# Fitting a nanobody to a tetratricopeptide repeat protein

The surface this nanobody covers is a short loop and the helices around it, on a tetratricopeptide repeat protein from Chloroflexota. It offers nonpolar side chains, exposed backbone and a few charges.

Target sequence: MSNKNTEWETHFQEGNSLANAGKHHNAIECFELVIDINPAHNLSWNNIGVAMICLGKYQDALPNFDRAIKIEPNYKEAYHNRGLALMETGQLQEALKDLSKSIELDDTYWSAYRHRSILYQMLKKTDESFQDYLRAKNLESKKP

Starting nanobody: EVQLVESGGGLVQAGGSLRLSCVASGITIGDNIMAWYRQPPGNERDWVATIKGSSAYYADSVKGRFTVSRDNAKNTLYLQMNSLEPEDTATYYCWDDPDYIWGQGTLVTVSS

Predicted starting complex, target first:
């Protein structure tokens, strides 16, 4: 089994390990080293944003997801994650646009349905909330 | 308004050379982190080279064959590609990191 690592790939792997260990500040430092070398690495921009969400830095997370989406406009996870940060900063209509875009890009993305269900509840749209809840549960049960 | 335009692509035989240009308008490239990417037919976009200040970084597959440079007077990023191989066939894009923009792309086809 061969493994070819460029310098930025090593930083990316280390960042993921640190994030999985809950060491989000250290993970961000590693992902920043990735983008110094490979500046349009959308996964690293997204993962900086996710680490910031885990640190409760929701507003600071937003520009990172913006960059990930600019790099790849079909990046469903970045829309989903930006939607989460927007919910936490009270920008509920913009969050709805992002979560809906994530579902448009992949209508089997059960996490996006789950979070849009919560968002619809916050918007007092009970019927829409319940439909997304059911869809998320159905899709989650089909996970291979 | 803000635009990057790649040029210099074309058909070349293996072993040949091409120089790609990426001309910026609406921004001044200065010392921006800028990079070249390529998308082979039917594949994902791959990183090729980055220029950051006086430093240059290269993917292992192009080290020793490709050189990234810029000319700030012409507001232009370059990619000199030598010893071209058929696997270098791709659409090449430039990226300007501070302004979050892609260029339009220029197709390079390397025939055996």

Every structure and binding outcome here is computed, not measured. Residues are numbered sequentially along each chain, without an antibody numbering scheme.

At the start, the binder's Ile33, Ala35, Trp95 and Asp97 gather around target Pro39, while its Trp47, Thr50 and Tyr57 meet target Ile37. Each mutant is compared with the parent, the best design so far.

## I33S, T50F, Y57R and W95G

The mutant carrying I33S, T50F, Y57R and W95G is predicted to bind far less tightly than the parent. It has no reliable pose, so only the old contacts offer clues. Glycine removes the tryptophan ring that covers target Pro39, Ala40 and Ile71, and phenylalanine lacks the hydroxyl with which binder Thr50 bonds to the backbone of target Ile37. Either loss could matter.

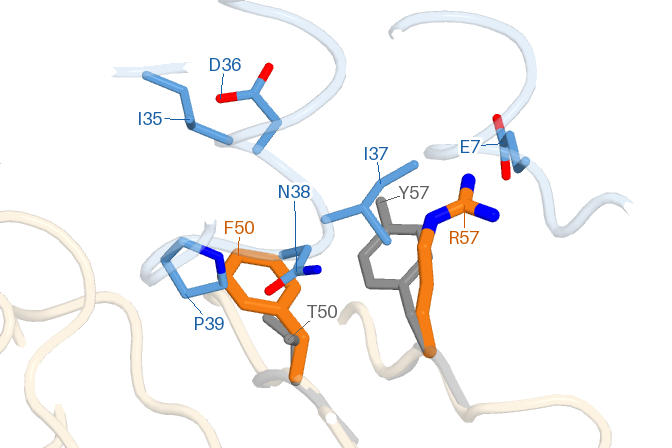
T50F and Y57R overlaid on the parent's pose near target Asp36 and Ile37, with old side chains gray, new ones orange and target residues blue. In every panel, a dashed line is a polar contact in that particular model; the discussion ignores those that don't recur across predictions.

## I33Q and T50N

With I33Q and T50N, the binder's modelled grip loosens sharply. In the parent, Ile33 rests on target Pro39 and Thr50 on target Ile37. Both become polar amides, perhaps at a cost in packing, but the mutant's placement is too uncertain to tell.

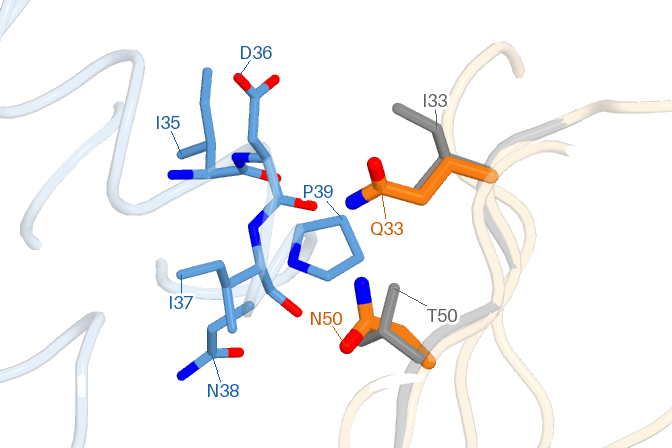
T50N and I33Q overlaid on the parent's pose, beside target Ile37 and Pro39.

## T50N and D97N

The pairing of T50N and D97N is predicted to weaken binding greatly. It alters the binder's contacts with target Ile37 and Pro39, and no dependable complex emerges. T50N, shared with the previous mutant, is a suspect in this background, though it is never tested alone.

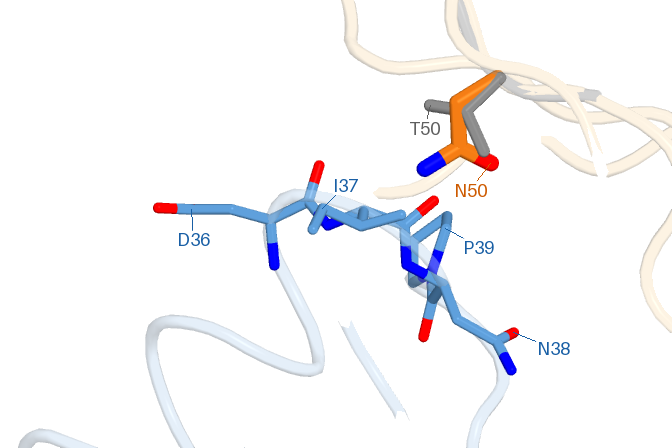
T50N overlaid on the parent's pose, next to target Asp36 and Ile37.

## I33Q and A56L

The I33Q and A56L mutant has higher predicted affinity than the parent. In CDR1, Gln33 keeps isoleucine's contact with target Pro39 and adds hydrogen bonds to the backbone of target Ile35 and Asp36. Glutamine can lay its carbon stem against a ring while its amide reaches farther.

Binder position 56 makes no lasting contact before or after, and binder Asp97 slips off Pro39. The new bonds are the likelier explanation, although Leu56 could help indirectly. Both substitutions carry forward.

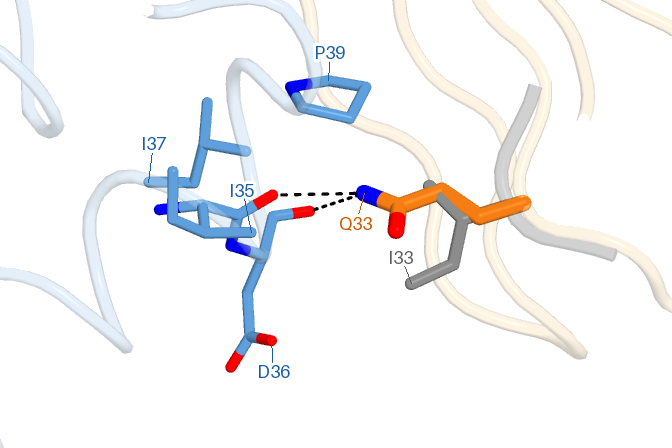
I33Q beside target Ile35, Asp36 and Pro39.

## D97N and Y100P

Together, D97N and Y100P outperform the parent in the predictions. Neither old CDR3 residue holds a steady contact in this parent, although Tyr100 touches the target in the starting design. Now Asn97 lies against target Pro39 and hydrogen-bonds to target Arg67 through both side chain and backbone, while Pro100 leans on target Arg67 and Lys70. Proline may also stiffen the loop in a useful shape. This mutant becomes the parent.

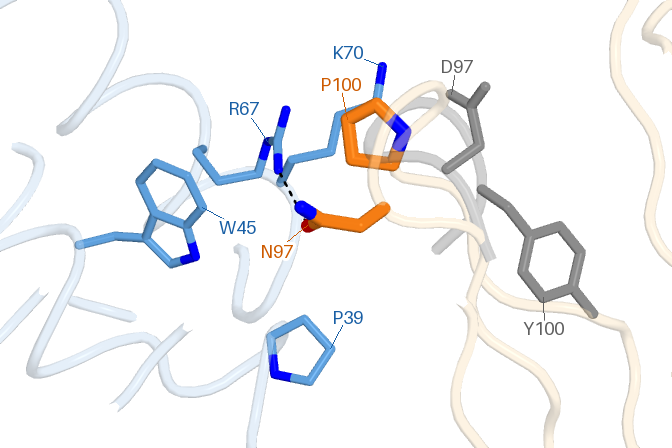
D97N and Y100P with target Pro39, Arg67 and Lys70.

## Q33T, S55T, N97D and P100I

The complex with Q33T, S55T, N97D and P100I is predicted to be less tight than the parent's. Binder Thr33 still touches target Pro39 but loses glutamine's hydrogen bonds, and position 55 remains out of steady contact. Binder Asp97 trades asparagine's contacts for a salt bridge to target Arg67.

Binder Ile100 additionally reaches target Ile71, and the backbone of binder Asp99 bonds to target Lys70, but binder Trp102 loses its bond to the Ile71 backbone. The gains apparently fail to cover the losses.

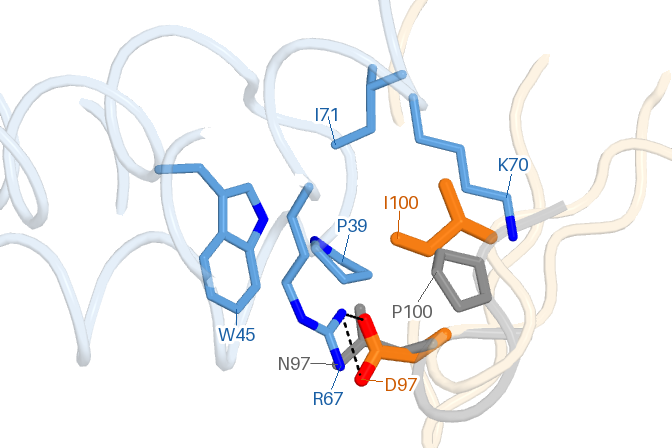
N97D and P100I near target Arg67, Lys70 and Ile71.

## Y57S and N97L

Altering the binder by Y57S and N97L greatly loosens its predicted grip. The small Ser57 only grazes target Ile37, where tyrosine supplies a broad ring. Binder Leu97 moves from target Pro39 to Trp45 and keeps its backbone bond to target Arg67, but its side chain cannot hydrogen-bond. Both changes plausibly hurt, despite added packing between binder Gln33 and target Asp36.

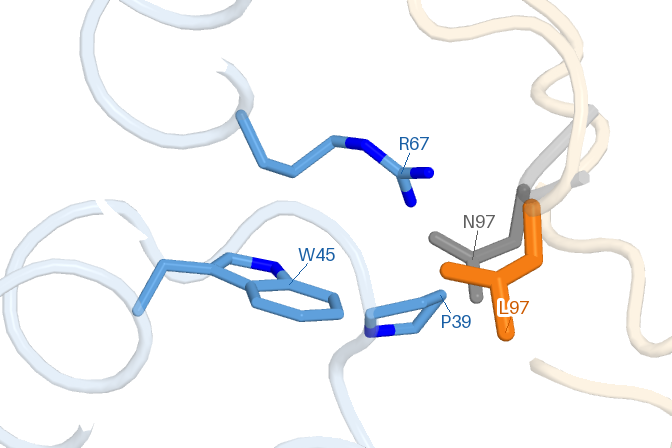
N97L among target Pro39, Trp45 and Arg67.

## A35I and Y57P

A35I with Y57P is computed to weaken binding severely, leaving no trustworthy pose. Binder Ala35 sits against target Pro39, where isoleucine may be too bulky. Proline at 57 removes the ring that meets target Ile37 and could distort the binder's backbone.

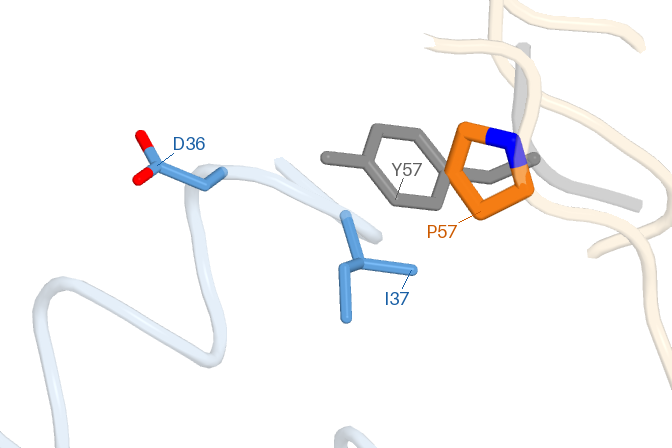
Y57P beside target Asp36 and Ile37.

## Q33V and P100Y

For Q33V and P100Y, predicted affinity is lower than the parent's. Binder Val33 retains the contact with target Pro39 but has no polar tip for the nearby backbone. Binder Tyr100 gains a hydrogen bond to target Arg67 and gives up target Lys70. As with threonine, the result suggests that packing is only part of what Gln33 contributes.

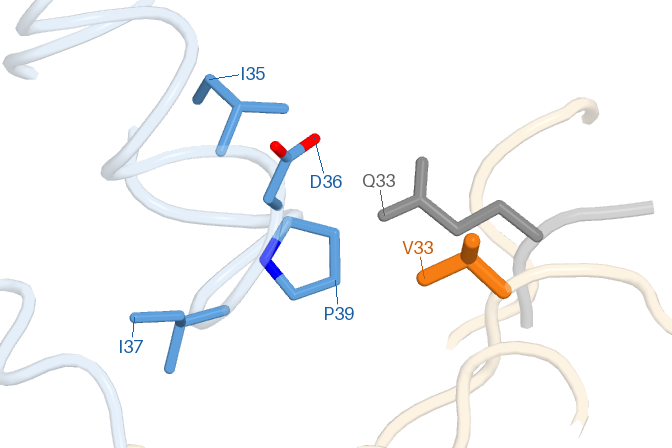
Q33V near target Ile35, Asp36 and Pro39.

## T50G and N97Y

The T50G and N97Y mutant falls far short of the parent in predicted binding, and it cannot be placed with confidence. Glycine strips away the side chain facing target Ile37, while tyrosine may be too large for asparagine's place between target Pro39 and Arg67.

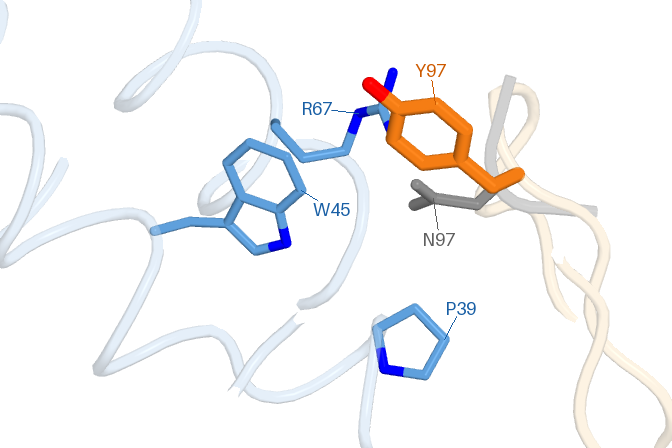
N97Y with target Pro39, Trp45 and Arg67.

## T50N, Y57H, P98A and D99Y

The mutant with T50N, Y57H, P98A and D99Y is predicted to bind more tightly than the parent. Binder Asn50 stays against target Ile37 but shifts its hydrogen bond from that residue's backbone to the backbone of target Asp36. Binder His57 keeps a ring on Ile37.

Binder positions 98 and 99 have no steady contact in either form, yet they may reshape CDR3, where Trp95 now also reaches target Arg67. No single substitution can take the credit. T50N appears in two earlier, much poorer mutants, so its companions seem to matter. All four carry forward.

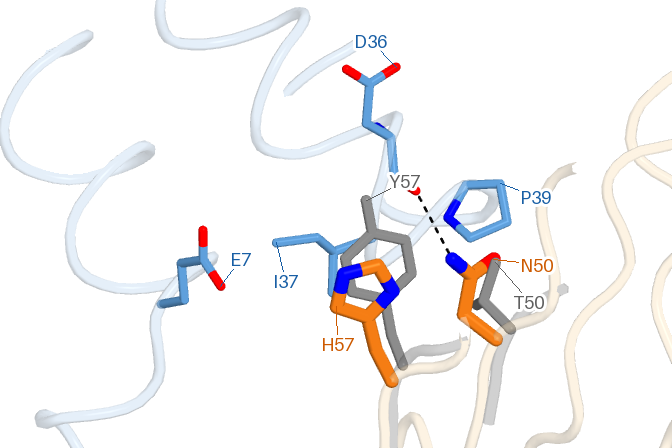
T50N and Y57H beside target Asp36 and Ile37.

## N97Q and P100L

After N97Q and P100L, the modelled grip is far looser, with no reliable arrangement to inspect. Both old residues contact target Arg67. Glutamine's extra carbon may push its amide out of bonding position, and leucine lifts proline's restraint on the loop.

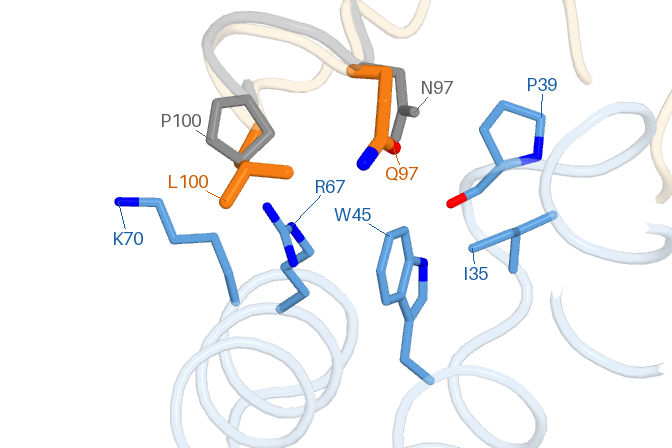
N97Q and P100L near target Pro39, Arg67 and Lys70.

## Q33N, A35N, K52R and H57Y

Combining Q33N, A35N, K52R and H57Y is predicted to weaken binding greatly, and the pose becomes uncertain. Binder Asn33 may be too short to reach the target backbone, and binder Asn35 may crowd target Pro39. Arginine keeps the charge of binder Lys52 but could disturb its salt bridge with target Asp36. Tyrosine at 57, accommodated in earlier parents, is a less obvious suspect.

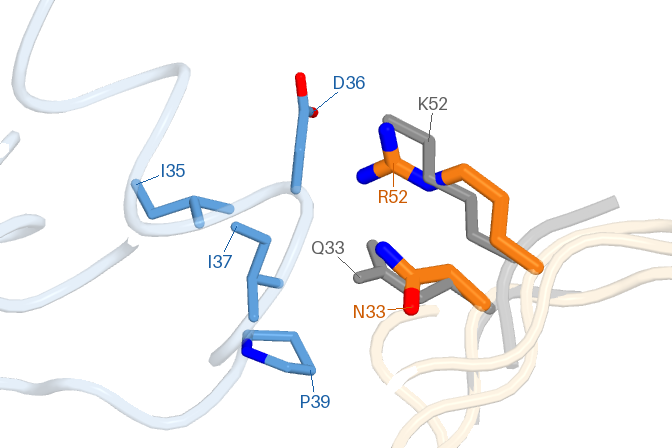
Q33N and K52R overlaid on the parent's pose, near target Ile35, Asp36 and Pro39.

## A35S and N50P

Expected affinity for the A35S and N50P mutant is far below the parent's, and no convincing complex forms in the prediction. Proline cannot reproduce asparagine's side-chain bond to the backbone of target Asp36 and may strain the binder's strand. Serine puts a polar group beside the nonpolar ring of target Pro39.

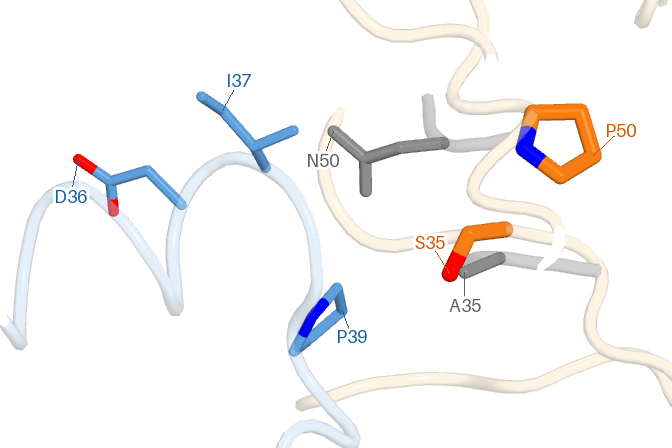
N50P and A35S with target Asp36, Ile37 and Pro39.

## H57K and P100V

H57K with P100V underperforms the parent in the predictions. Binder Lys57 leaves target Ile37 for a salt bridge with target Glu7. Binder Val100 touches target Lys70 as well as Arg67, and binder Tyr37 gains packing against target Asn38, but binder Trp95 loses Arg67. A salt bridge that competes with water may be a poor exchange for ring contacts.

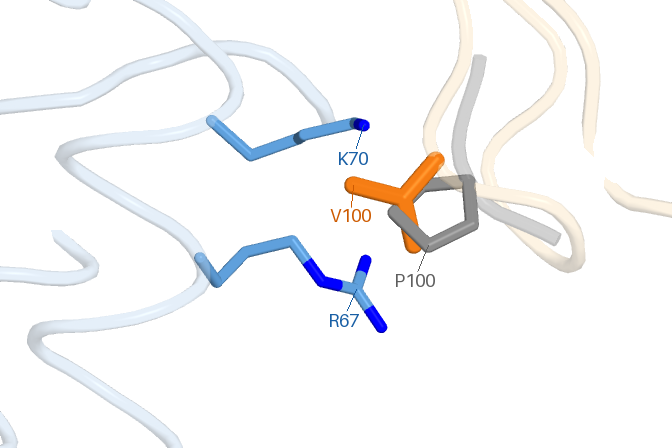
P100V beside target Arg67 and Lys70.

## W95E and N97V

The complex with W95E and N97V is predicted to be far weaker than the parent's, and its geometry is unresolved. Glutamate replaces a ring spanning target Pro39, Ala40, Arg67 and Ile71 with a smaller, charged group. Valine removes the amide that bonds to Arg67. Together they probably undo much of CDR3's hold.

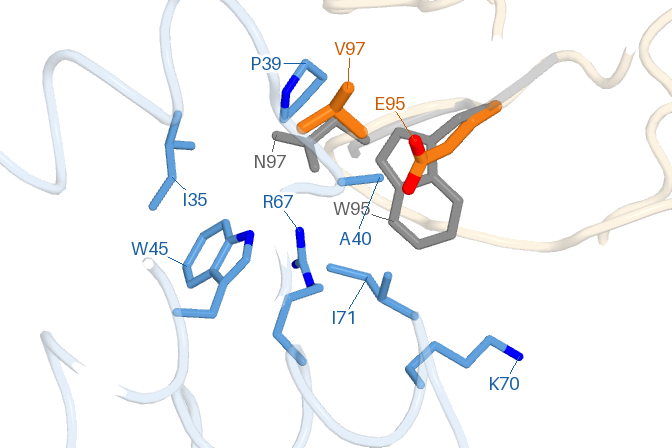
W95E and N97V overlaid on the parent's pose, among target Pro39, Ala40, Arg67 and Ile71.

## What this target wants

The best design is the mutant that adds T50N, Y57H, P98A and D99Y to the inherited I33Q, A56L, D97N and Y100P. It is predicted to bind far better than the start, with a confidently modelled interface.

Final sequence: EVQLVESGGGLVQAGGSLRLSCVASGITIGDNQMAWYRQPPGNERDWVANIKGSSLHYADSVKGRFTVSRDNAKNTLYLQMNSLEPEDTATYYCWDNAYPIWGQGTLVTVSS

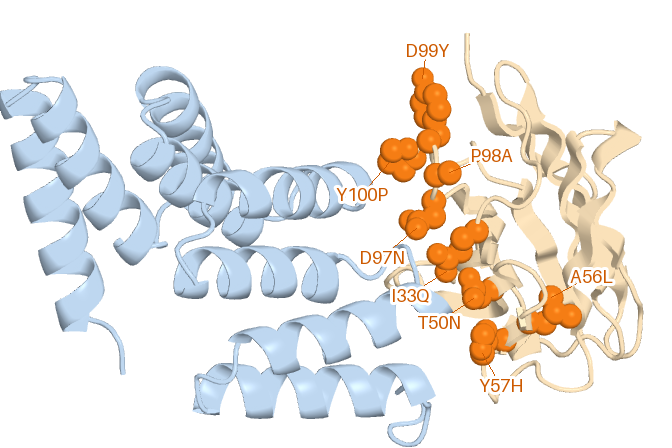
The whole final complex, with the target pale blue, the binder pale orange and side chains that differ from the start as orange spheres.

The predictions favor covering the target's nonpolar Ile37, Pro39 and Ala40. On the binder, that means Trp47 and a flat ring at 57 against Ile37, with small Ala35 and broad Trp95 against Pro39. Binder Tyr37 and Trp102 add packing on Ala40 and hydrogen bonds, though they, like Trp47, are never varied.

Around that patch, the predictions favor amides of suitable length: binder Gln33 and Asn50 for the target backbone at Ile35 and Asp36, and binder Asn97 for target Arg67, with Pro100 alongside. Asn50 is favored in only one of the three combinations that introduce it. Binder Lys52 supplies a positive charge for target Asp36.

The mutants predicted to bind less well suggest what to avoid in the binder: shortening Gln33, enlarging Ala35, replacing Trp95 or Asn97, putting proline at 50 or 57, and trading packing for a new salt bridge. Because every mutant combines substitutions, each of these preferences remains an inference.